Antibody Fv design against a bacterial KTSC domain-containing protein

Target sequence: MARKVVAQYAVFHNIGGTSSIIFYYEGGGADSVSDIPYGEAQHIIDLLRNEKPMSYDHSQKRLSTYTPEPVGEGE

Starting Fv, with each chain numbered sequentially: VH: EVKLEESGGGLVQPGGSMKLSCAASGFTISEHAVDWVRQSPEKGLEWVAEILPSLAPNAIHYAESVKGRFTVSRDDSKSSVYLQMNSLRAEDTGIYYCSGGNLDYWGQGTLVTVSA VL: QVVLTQSPGIMSASPGEKVTITCSASSSVKYMYWFQQKPGTSPKLWIYSTSNLESGVPARFRGSGSGTSYSLTISRMEAEDAATYYCQQGTLNTITFGGGTKLEIK

Predicted structure:
Amino acid sequence: MARKVVAQYAVFHNIGGTSSIIFYYEGGGADSVSDIPYGEAQHIIDLLRNEKPMSYDHSQKRLSTYTPEPVGEGE
Amino acid sequence: EVKLEESGGGLVQPGGSMKLSCAASGFTISEHAVDWVRQSPEKGLEWVAEILPSLAPNAIHYAESVKGRFTVSRDDSKSSVYLQMNSLRAEDTGIYYCSGGNLDYWGQGTLVTVSA
Amino acid sequence: QVVLTQSPGIMSASPGEKVTITCSASSSVKYMYWFQQKPGTSPKLWIYSTSNLESGVPARFRGSGSGTSYSLTISRMEAEDAATYYCQQGTLNTITFGGGTKLEIK
Repeated sequence: MARKVVAQYAVFHNIGGTSSIIFYYEGGGADSVSDIPYGEAQHIIDLLRNEKPMSYDHSQKRLSTYTPEPVGEGE
Repeated sequence: EVKLEESGGGLVQPGGSMKLSCAASGFTISEHAVDWVRQSPEKGLEWVAEILPSLAPNAIHYAESVKGRFTVSRDDSKSSVYLQMNSLRAEDTGIYYCSGGNLDYWGQGTLVTVSA
Repeated sequence: QVVLTQSPGIMSASPGEKVTITCSASSSVKYMYWFQQKPGTSPKLWIYSTSNLESGVPARFRGSGSGTSYSLTISRMEAEDAATYYCQQGTLNTITFGGGTKLEIK
């Protein structure tokens, strides 16, 4: 699976349990990850809030600050 | 190994109905967006509809050309997505693909022919 | 709705020739995606997020562009590159494709 730039995300936390996150991509589409321990979810959310842009590879379940750059993006 | 397999295509008269199926394996469809994309010689690839992961509110989107006539549904227990097509028109003729992982995986397609 | 216009619609190239296929958007988009399709097969994601090659795509391919103007370039045409190429963009609720460019080998 290709790494996709994350445009938006949503967090679902079951109180007393685990979290799930939906990654919505630039270019359309989305993937979700479920059953995330709350501490790991907190780390993921911290990255998403403080690092932009982020990319996500669902096949590896890898979130990364390494993001493919379009020419002229990021000014 | 991810596999997507479309089925249910065939010949149908204008105004008729048809239901397509997309069976997935190696691919947890509840975690992924699944798209229907059709192809004809005249228009090439044309996006038809998308269903987002099960957790997403407002989970289903349609191309304007099919809105009100086509309905997408999902059965996660059968690892399947469906496209119900009603009020079919000649311009709906084409190969229908299901695609997953934000257009990353594609089935082989099923042919729909709408002809009098 | 964003309209994607590909140019040319059909082209031929000799082996070793540089090939450029363009995709113009009716309004600005952040990222462009490219698909390769050979007759009798399904489309394959080829270039994602404008400039990244999908796994297994030869290094002679390059994607570039921003705003309303995007391109796919093959530095040296090979026979196996003959195919139809589609550009694609999308938003949260709408996905659109270009009309396709059929690339033939001379």

Nothing here was measured: the structures were predicted, and effects on binding were read from those models.

In round 1, heavy p.Pro53Leu + light p.Tyr31Ser + light p.Tyr48Phe was predicted to weaken binding greatly relative to the starting design. Heavy Pro53 in CDR-H2 had rested on target Ala30, Asp31 and Ser32, light Tyr31 in CDR-L1 on target Val5 and Glu26, and light framework Tyr48 on target Ala2 and Arg3. The variant could not be placed reliably. Losing the rigid proline or an aromatic ring may have contributed, but the replacements could not be separated.

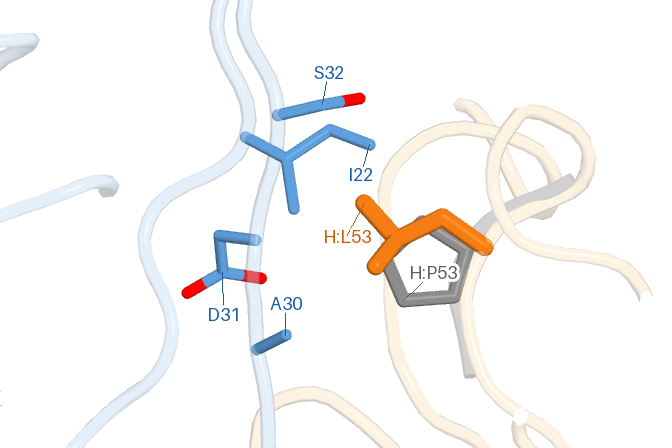
Heavy p.Pro53Leu beside target Ile22, Ala30, Asp31 and Ser32, with the old side chain gray, the new one orange and target residues blue. Dashes in these pictures mark polar contacts in a single prediction; some don't hold up in repeat predictions, and the text doesn't count them.

Round 2 tried heavy p.Tyr105Val + light p.Tyr48Val + light p.Gly90Ser, and the modelled interaction got weaker. Heavy Val105 lost the tyrosine's contact with target Met1, and light Val48 kept target Ala2 but not Arg3. Light Ser90 in CDR-L3 still hydrogen-bonded to the backbone of target Gly27, though light Gln88 stopped doing so. The salt bridge from heavy Asp104 to target Lys4 also went. These scattered losses may have added up.

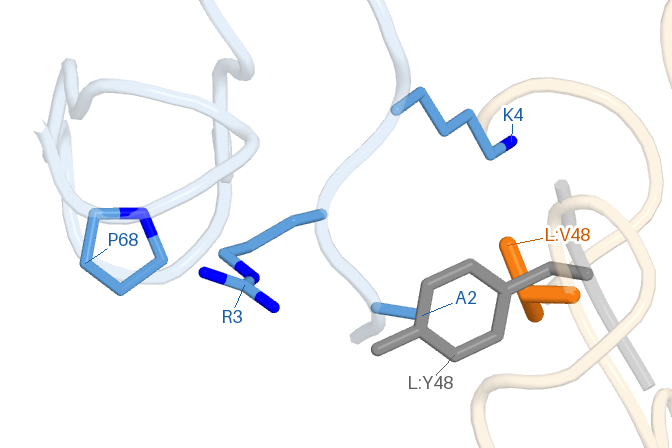
Light p.Tyr48Val near target Ala2, Arg3, Lys4 and Pro68.

Weaker binding was predicted for round 3, heavy p.Pro57Met + heavy p.Asn102Tyr. Heavy Pro57 had only grazed target Phe12 and Tyr24, whereas heavy Asn102 in CDR-H3 had lain against target Tyr25 and Gly29 and hydrogen-bonded to the Gly28 backbone. No dependable binding position emerged. A tyrosine ring may have been awkward where a small amide had met the main chain.

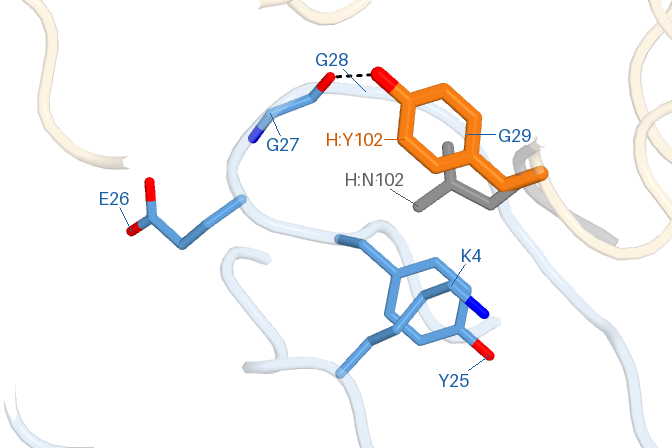
Heavy p.Asn102Tyr with target Lys4 and the stretch from Tyr25 to Gly29.

Heavy p.Leu55Tyr + light p.Lys30His + light p.Asn52Val, in round 4, was predicted to weaken binding. Heavy Tyr55 extended the leucine's contact with target Ile22 to Phe12 and Ser20, and light Val52 reached target Pro68. However, light His30 made a hydrogen bond to target Glu26 in place of the lysine's salt bridge, and heavy Asp104 parted from target Lys4. The extra packing may not have repaid the lost charge pairs.

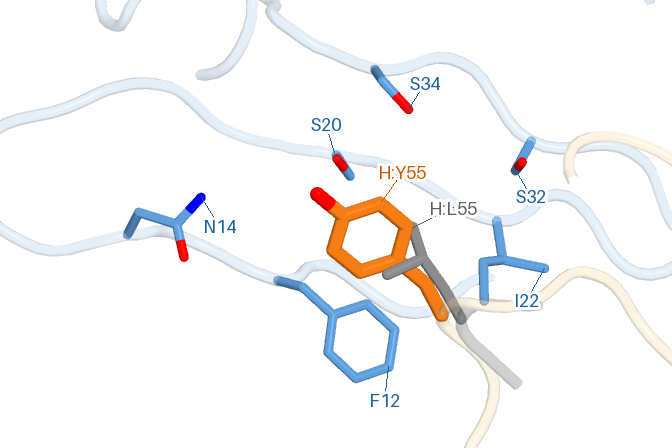
Heavy p.Leu55Tyr near target Phe12, Ser20 and Ile22.

With light p.Thr50Val + light p.Gly90Lys in round 5, the modelled interaction became far weaker. Light Thr50 had made no lasting contact, while light Gly90 had shared a main-chain hydrogen bond with target Gly27. The variant's placement was too uncertain to read. Lysine's charge may have been hard to accommodate against the target's glycine-rich turn, although a contribution from light Val50 could not be excluded.

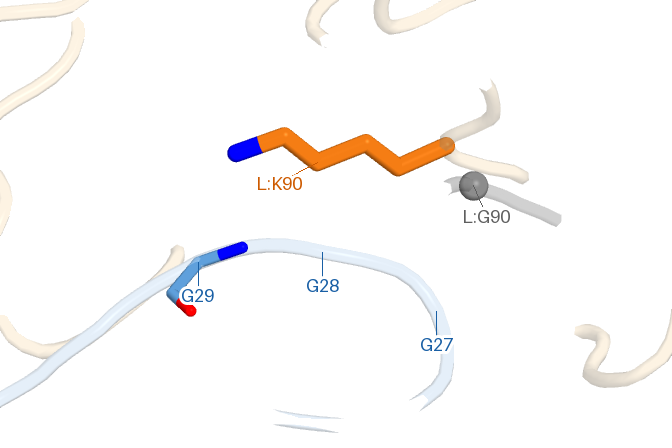
Light p.Gly90Lys beside target Gly27, Gly28 and Gly29.

Round 6 brought light p.Tyr48Leu + light p.Asn52Phe, which was predicted to strengthen binding and became the current lead. Light Leu48 kept target Ala2 but lost Arg3. Light Phe52 in CDR-L2 held no consistent contact, where the asparagine had brushed target Arg3. The salt bridge between heavy Asp104 and target Lys4 disappeared here too, showing that a better design could do without it. The contacts did not explain the gain.

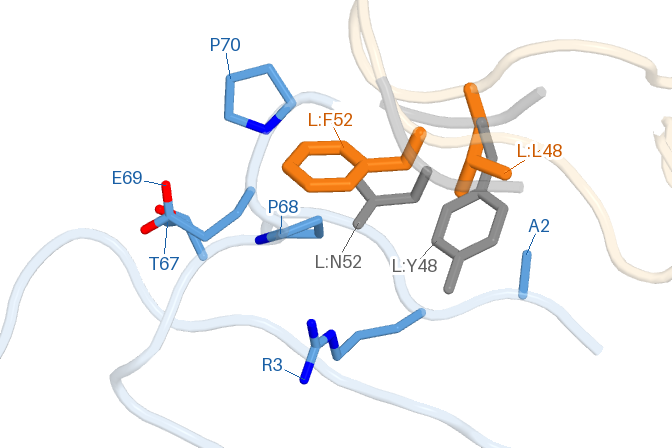
Light p.Tyr48Leu + light p.Asn52Phe near target Ala2, Arg3 and Thr67 to Pro70.

In round 7, heavy p.Pro53Val + light p.Phe52Tyr gave a weaker modelled interaction than the current lead. Heavy Val53 kept the proline's partners, target Ala30, Asp31 and Ser32, and added Ile22, while light Tyr52 newly rested on target Pro68. Since both gained contacts, the cost may have lain elsewhere, perhaps in losing the restraint that proline placed on CDR-H2.

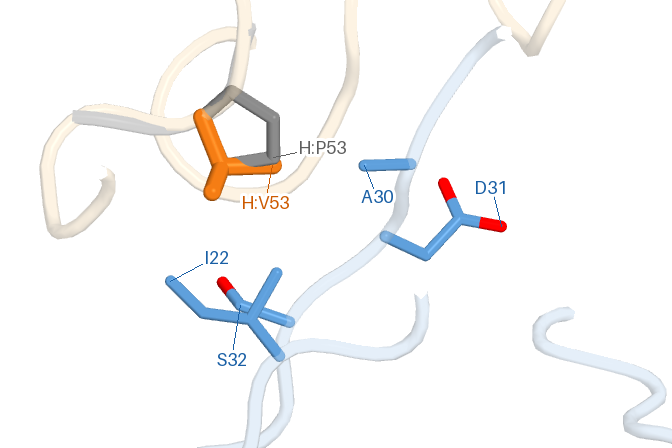
Heavy p.Pro53Val with target Ile22, Ala30, Asp31 and Ser32.

Predicted binding was essentially unchanged by round 8, heavy p.Phe27Ile + light p.Glu54Thr. Neither side chain at heavy position 27 engaged the target steadily, and light Thr54 gave up only a marginal touch on target Ala2. Both sites apparently contributed little in this arrangement, and the pair was not kept.

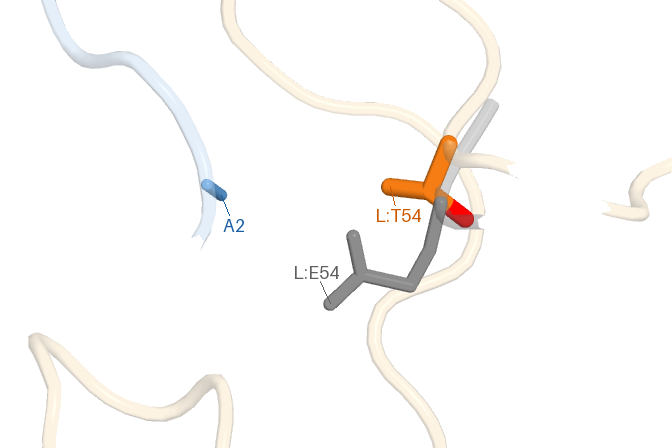
Light p.Glu54Thr near target Ala2.

Round 9 combined heavy p.Pro53Ala + heavy p.Tyr105Leu + light p.Phe52Thr and was predicted to weaken binding. Heavy Ala53 retained target Asp31 but lost Ala30 and Ser32. Heavy Leu105 merely skimmed target Met1, as the tyrosine had, and light Thr52 came faintly against target Arg3 and Tyr66. Heavy Asp104 gained a hydrogen bond to the target Ala2 backbone, but this did not compensate. Thinner cover of the target strand, or again a looser CDR-H2, was a plausible cause.

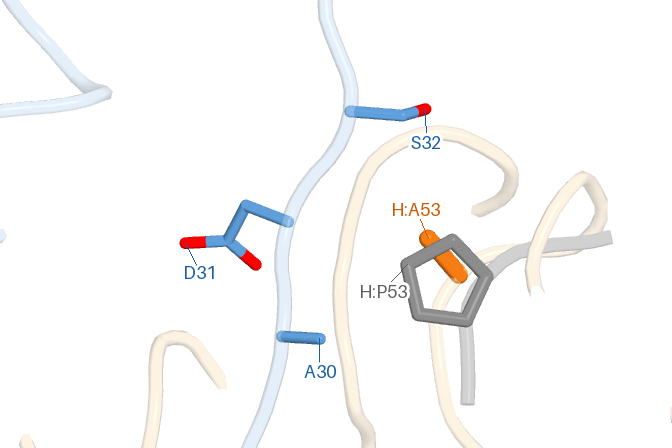
Heavy p.Pro53Ala beside target Ala30, Asp31 and Ser32.

For heavy p.Glu31Ile + light p.Gly90Leu + light p.Leu92Arg in round 10, the modelled interaction got stronger, and this variant became the current lead. Heavy Ile31 in CDR-H1 kept the main-chain hydrogen bond to target Ser32 but dropped the glutamate's bond to His58. Light Leu90 lay over target Gly27 and Gly28, while light Arg92 left target Gln8 and Tyr24 and took over the main-chain bond to Gly27.

The Fv also shifted on the target. In the heavy chain, Leu52 reached target Ala30, Leu55 reached target Phe12 and Ala56 reached target Tyr24. Light Lys30 lost its salt bridge to target Glu26, and light Tyr33 its bond to that residue's backbone. Better nonpolar packing may have outweighed the polar losses, though no single replacement could be credited.

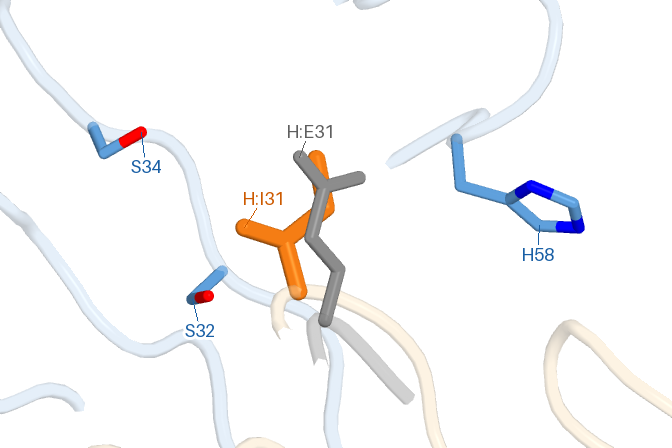
Heavy p.Glu31Ile near target Ser32, Ser34 and His58.

Round 11, heavy p.Leu55Val + heavy p.Ala56Met, was predicted to weaken binding sharply. Heavy Leu55 had covered target Phe12 and Ile22, and heavy Ala56 had sat against target Tyr24. The variant found no trustworthy position on the target. Valine may have fallen short of this hydrophobic patch, or methionine may have crowded the tyrosine.

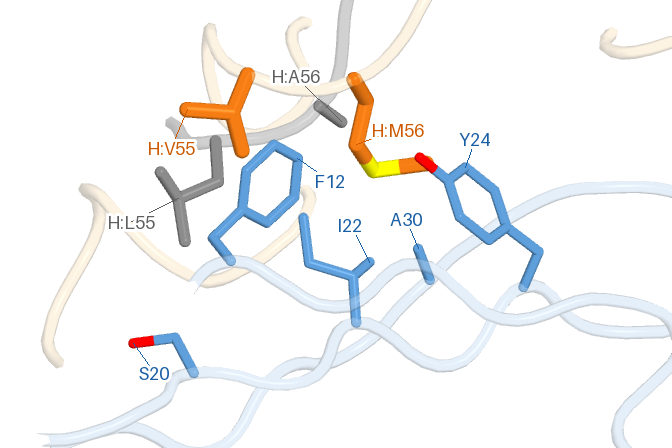
Heavy p.Leu55Val + heavy p.Ala56Met near target Phe12, Ile22 and Tyr24.

Stronger binding was predicted in round 12 for heavy p.Ala33Thr + light p.Leu90Gln, which was carried forward as the current lead. Heavy Thr33 preserved the main-chain pairing with target Ala30 and added a side-chain hydrogen bond to the same residue's backbone. Light Gln90 covered target Gly27 and Gly28 as leucine had, and heavy Leu52 traded target Gly29 for Tyr24. The threonine hydroxyl and a neutral amide could both have suited this exposed main chain, but neither was tested alone.

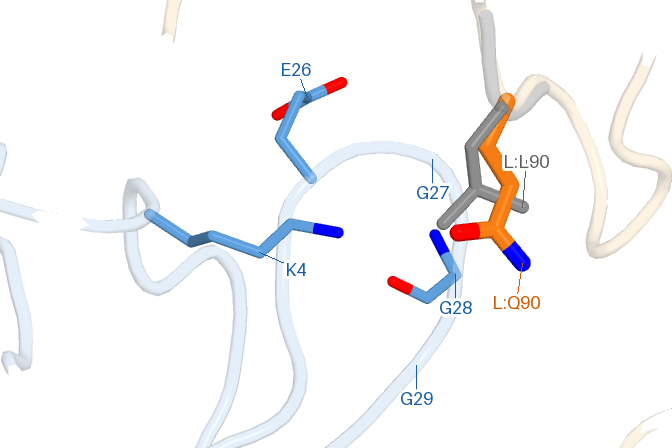
Light p.Leu90Gln with target Lys4 and Glu26 to Gly29.

The modelled interaction weakened in round 13 with heavy p.Pro57Leu + heavy p.Asn102Trp. Heavy Leu57 lost a faint touch on target Tyr24. In the current lead, heavy Asn102 lay against target Lys4 and Tyr25 and hydrogen-bonded to Asp31 and the Ala30 backbone, whereas the tryptophan engaged only Lys4. Light Ser49 and Phe52 also lost target Pro68 and Thr67, respectively. As in round 3, a large ring seemed a poor substitute for the amide, although heavy Pro57 was replaced both times.

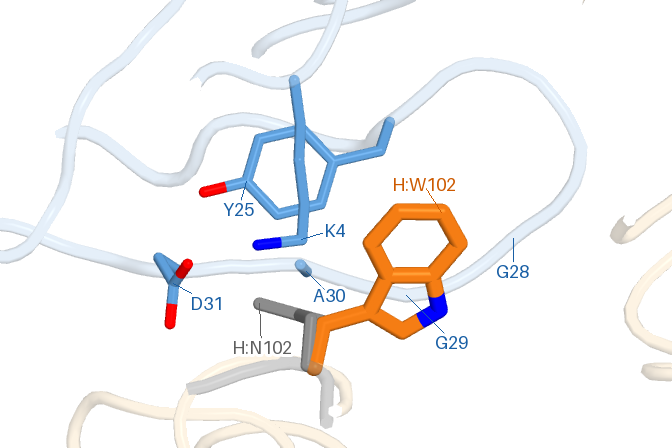
Heavy p.Asn102Trp near target Lys4, Tyr25, Ala30 and Asp31.

Heavy p.Ile31Leu + heavy p.Asp104Asn left predicted binding about level in round 14 and was not adopted. Heavy Leu31 kept the main-chain pairing with target Ser32 and added a bond from its own backbone to that serine. Heavy Asp104, by then salt-bridged to target Arg3 and hydrogen-bonded to His58, gave way to an asparagine that only skirted target Ala2 and His58. Either those bonds were worth little or the change at heavy position 31 offset them.

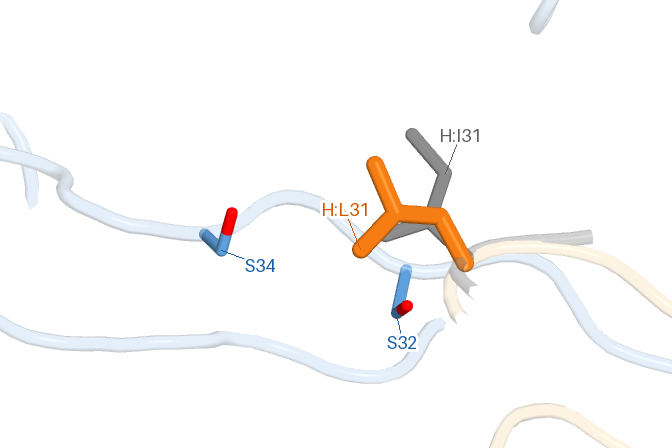
Heavy p.Ile31Leu beside target Ser32 and Ser34.

In round 15, heavy p.Pro53Gln + heavy p.Asp104Arg was predicted to weaken binding severely. The replacements removed the proline from target Ala30, Asp31 and Ser32 and put a positive charge where aspartate had paired with target Arg3. No convincing complex was obtained. Charge repulsion was a reasonable suspect, given that neutral asparagine had been tolerated, but so was the loss of proline.

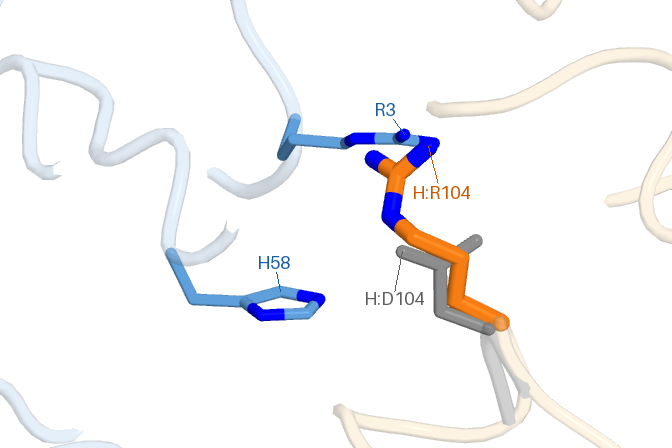
Heavy p.Asp104Arg, laid onto the earlier design's pose, with target Arg3 and His58.

The round 12 design was the best overall, with a confidently modelled interface and far stronger predicted binding than the start. It carried heavy p.Glu31Ile + heavy p.Ala33Thr + light p.Tyr48Leu + light p.Asn52Phe + light p.Gly90Gln + light p.Leu92Arg.

Its sequence was: VH: EVKLEESGGGLVQPGGSMKLSCAASGFTISIHTVDWVRQSPEKGLEWVAEILPSLAPNAIHYAESVKGRFTVSRDDSKSSVYLQMNSLRAEDTGIYYCSGGNLDYWGQGTLVTVSA VL: QVVLTQSPGIMSASPGEKVTITCSASSSVKYMYWFQQKPGTSPKLWILSTSFLESGVPARFRGSGSGTSYSLTISRMEAEDAATYYCQQQTRNTITFGGGTKLEIK

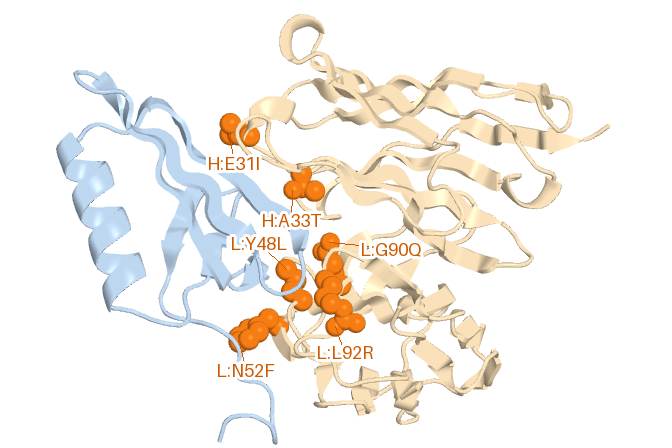
The whole final complex, with the target pale blue, the Fv pale orange and side chains that differ from the start as orange spheres.

Overall, the predictions favored a binder that paired with the target's exposed main chain and packed closely around it. Heavy Ile31 and Thr33 bonded to the backbone of target Ser32 and Ala30, the threonine also using its side chain. Light Arg92 and Asn93 bonded through their backbones to target Gly27, with uncharged light Gln90 covering the turn. Nonpolar heavy Leu52, Pro53, Leu55 and Ala56 lay across target Ile22, Tyr24 and Ala30 to Ser32, and the small amide of heavy Asn102 served target Ala30 and Asp31. Aromatic light Tyr31 and Phe52 shared target Pro68 and its surroundings. Light Leu48 rested on target Arg3, which also paired with acidic heavy Asp104 and light Glu54, though the aspartate's charge appeared dispensable.

The predictions disfavored variants that replaced heavy Pro53, put a large ring at heavy 102, shortened heavy 55 while enlarging 56, or placed a positive charge at light 90 or heavy 104. Each of those changes came with others, so they stood as cautions rather than isolated effects.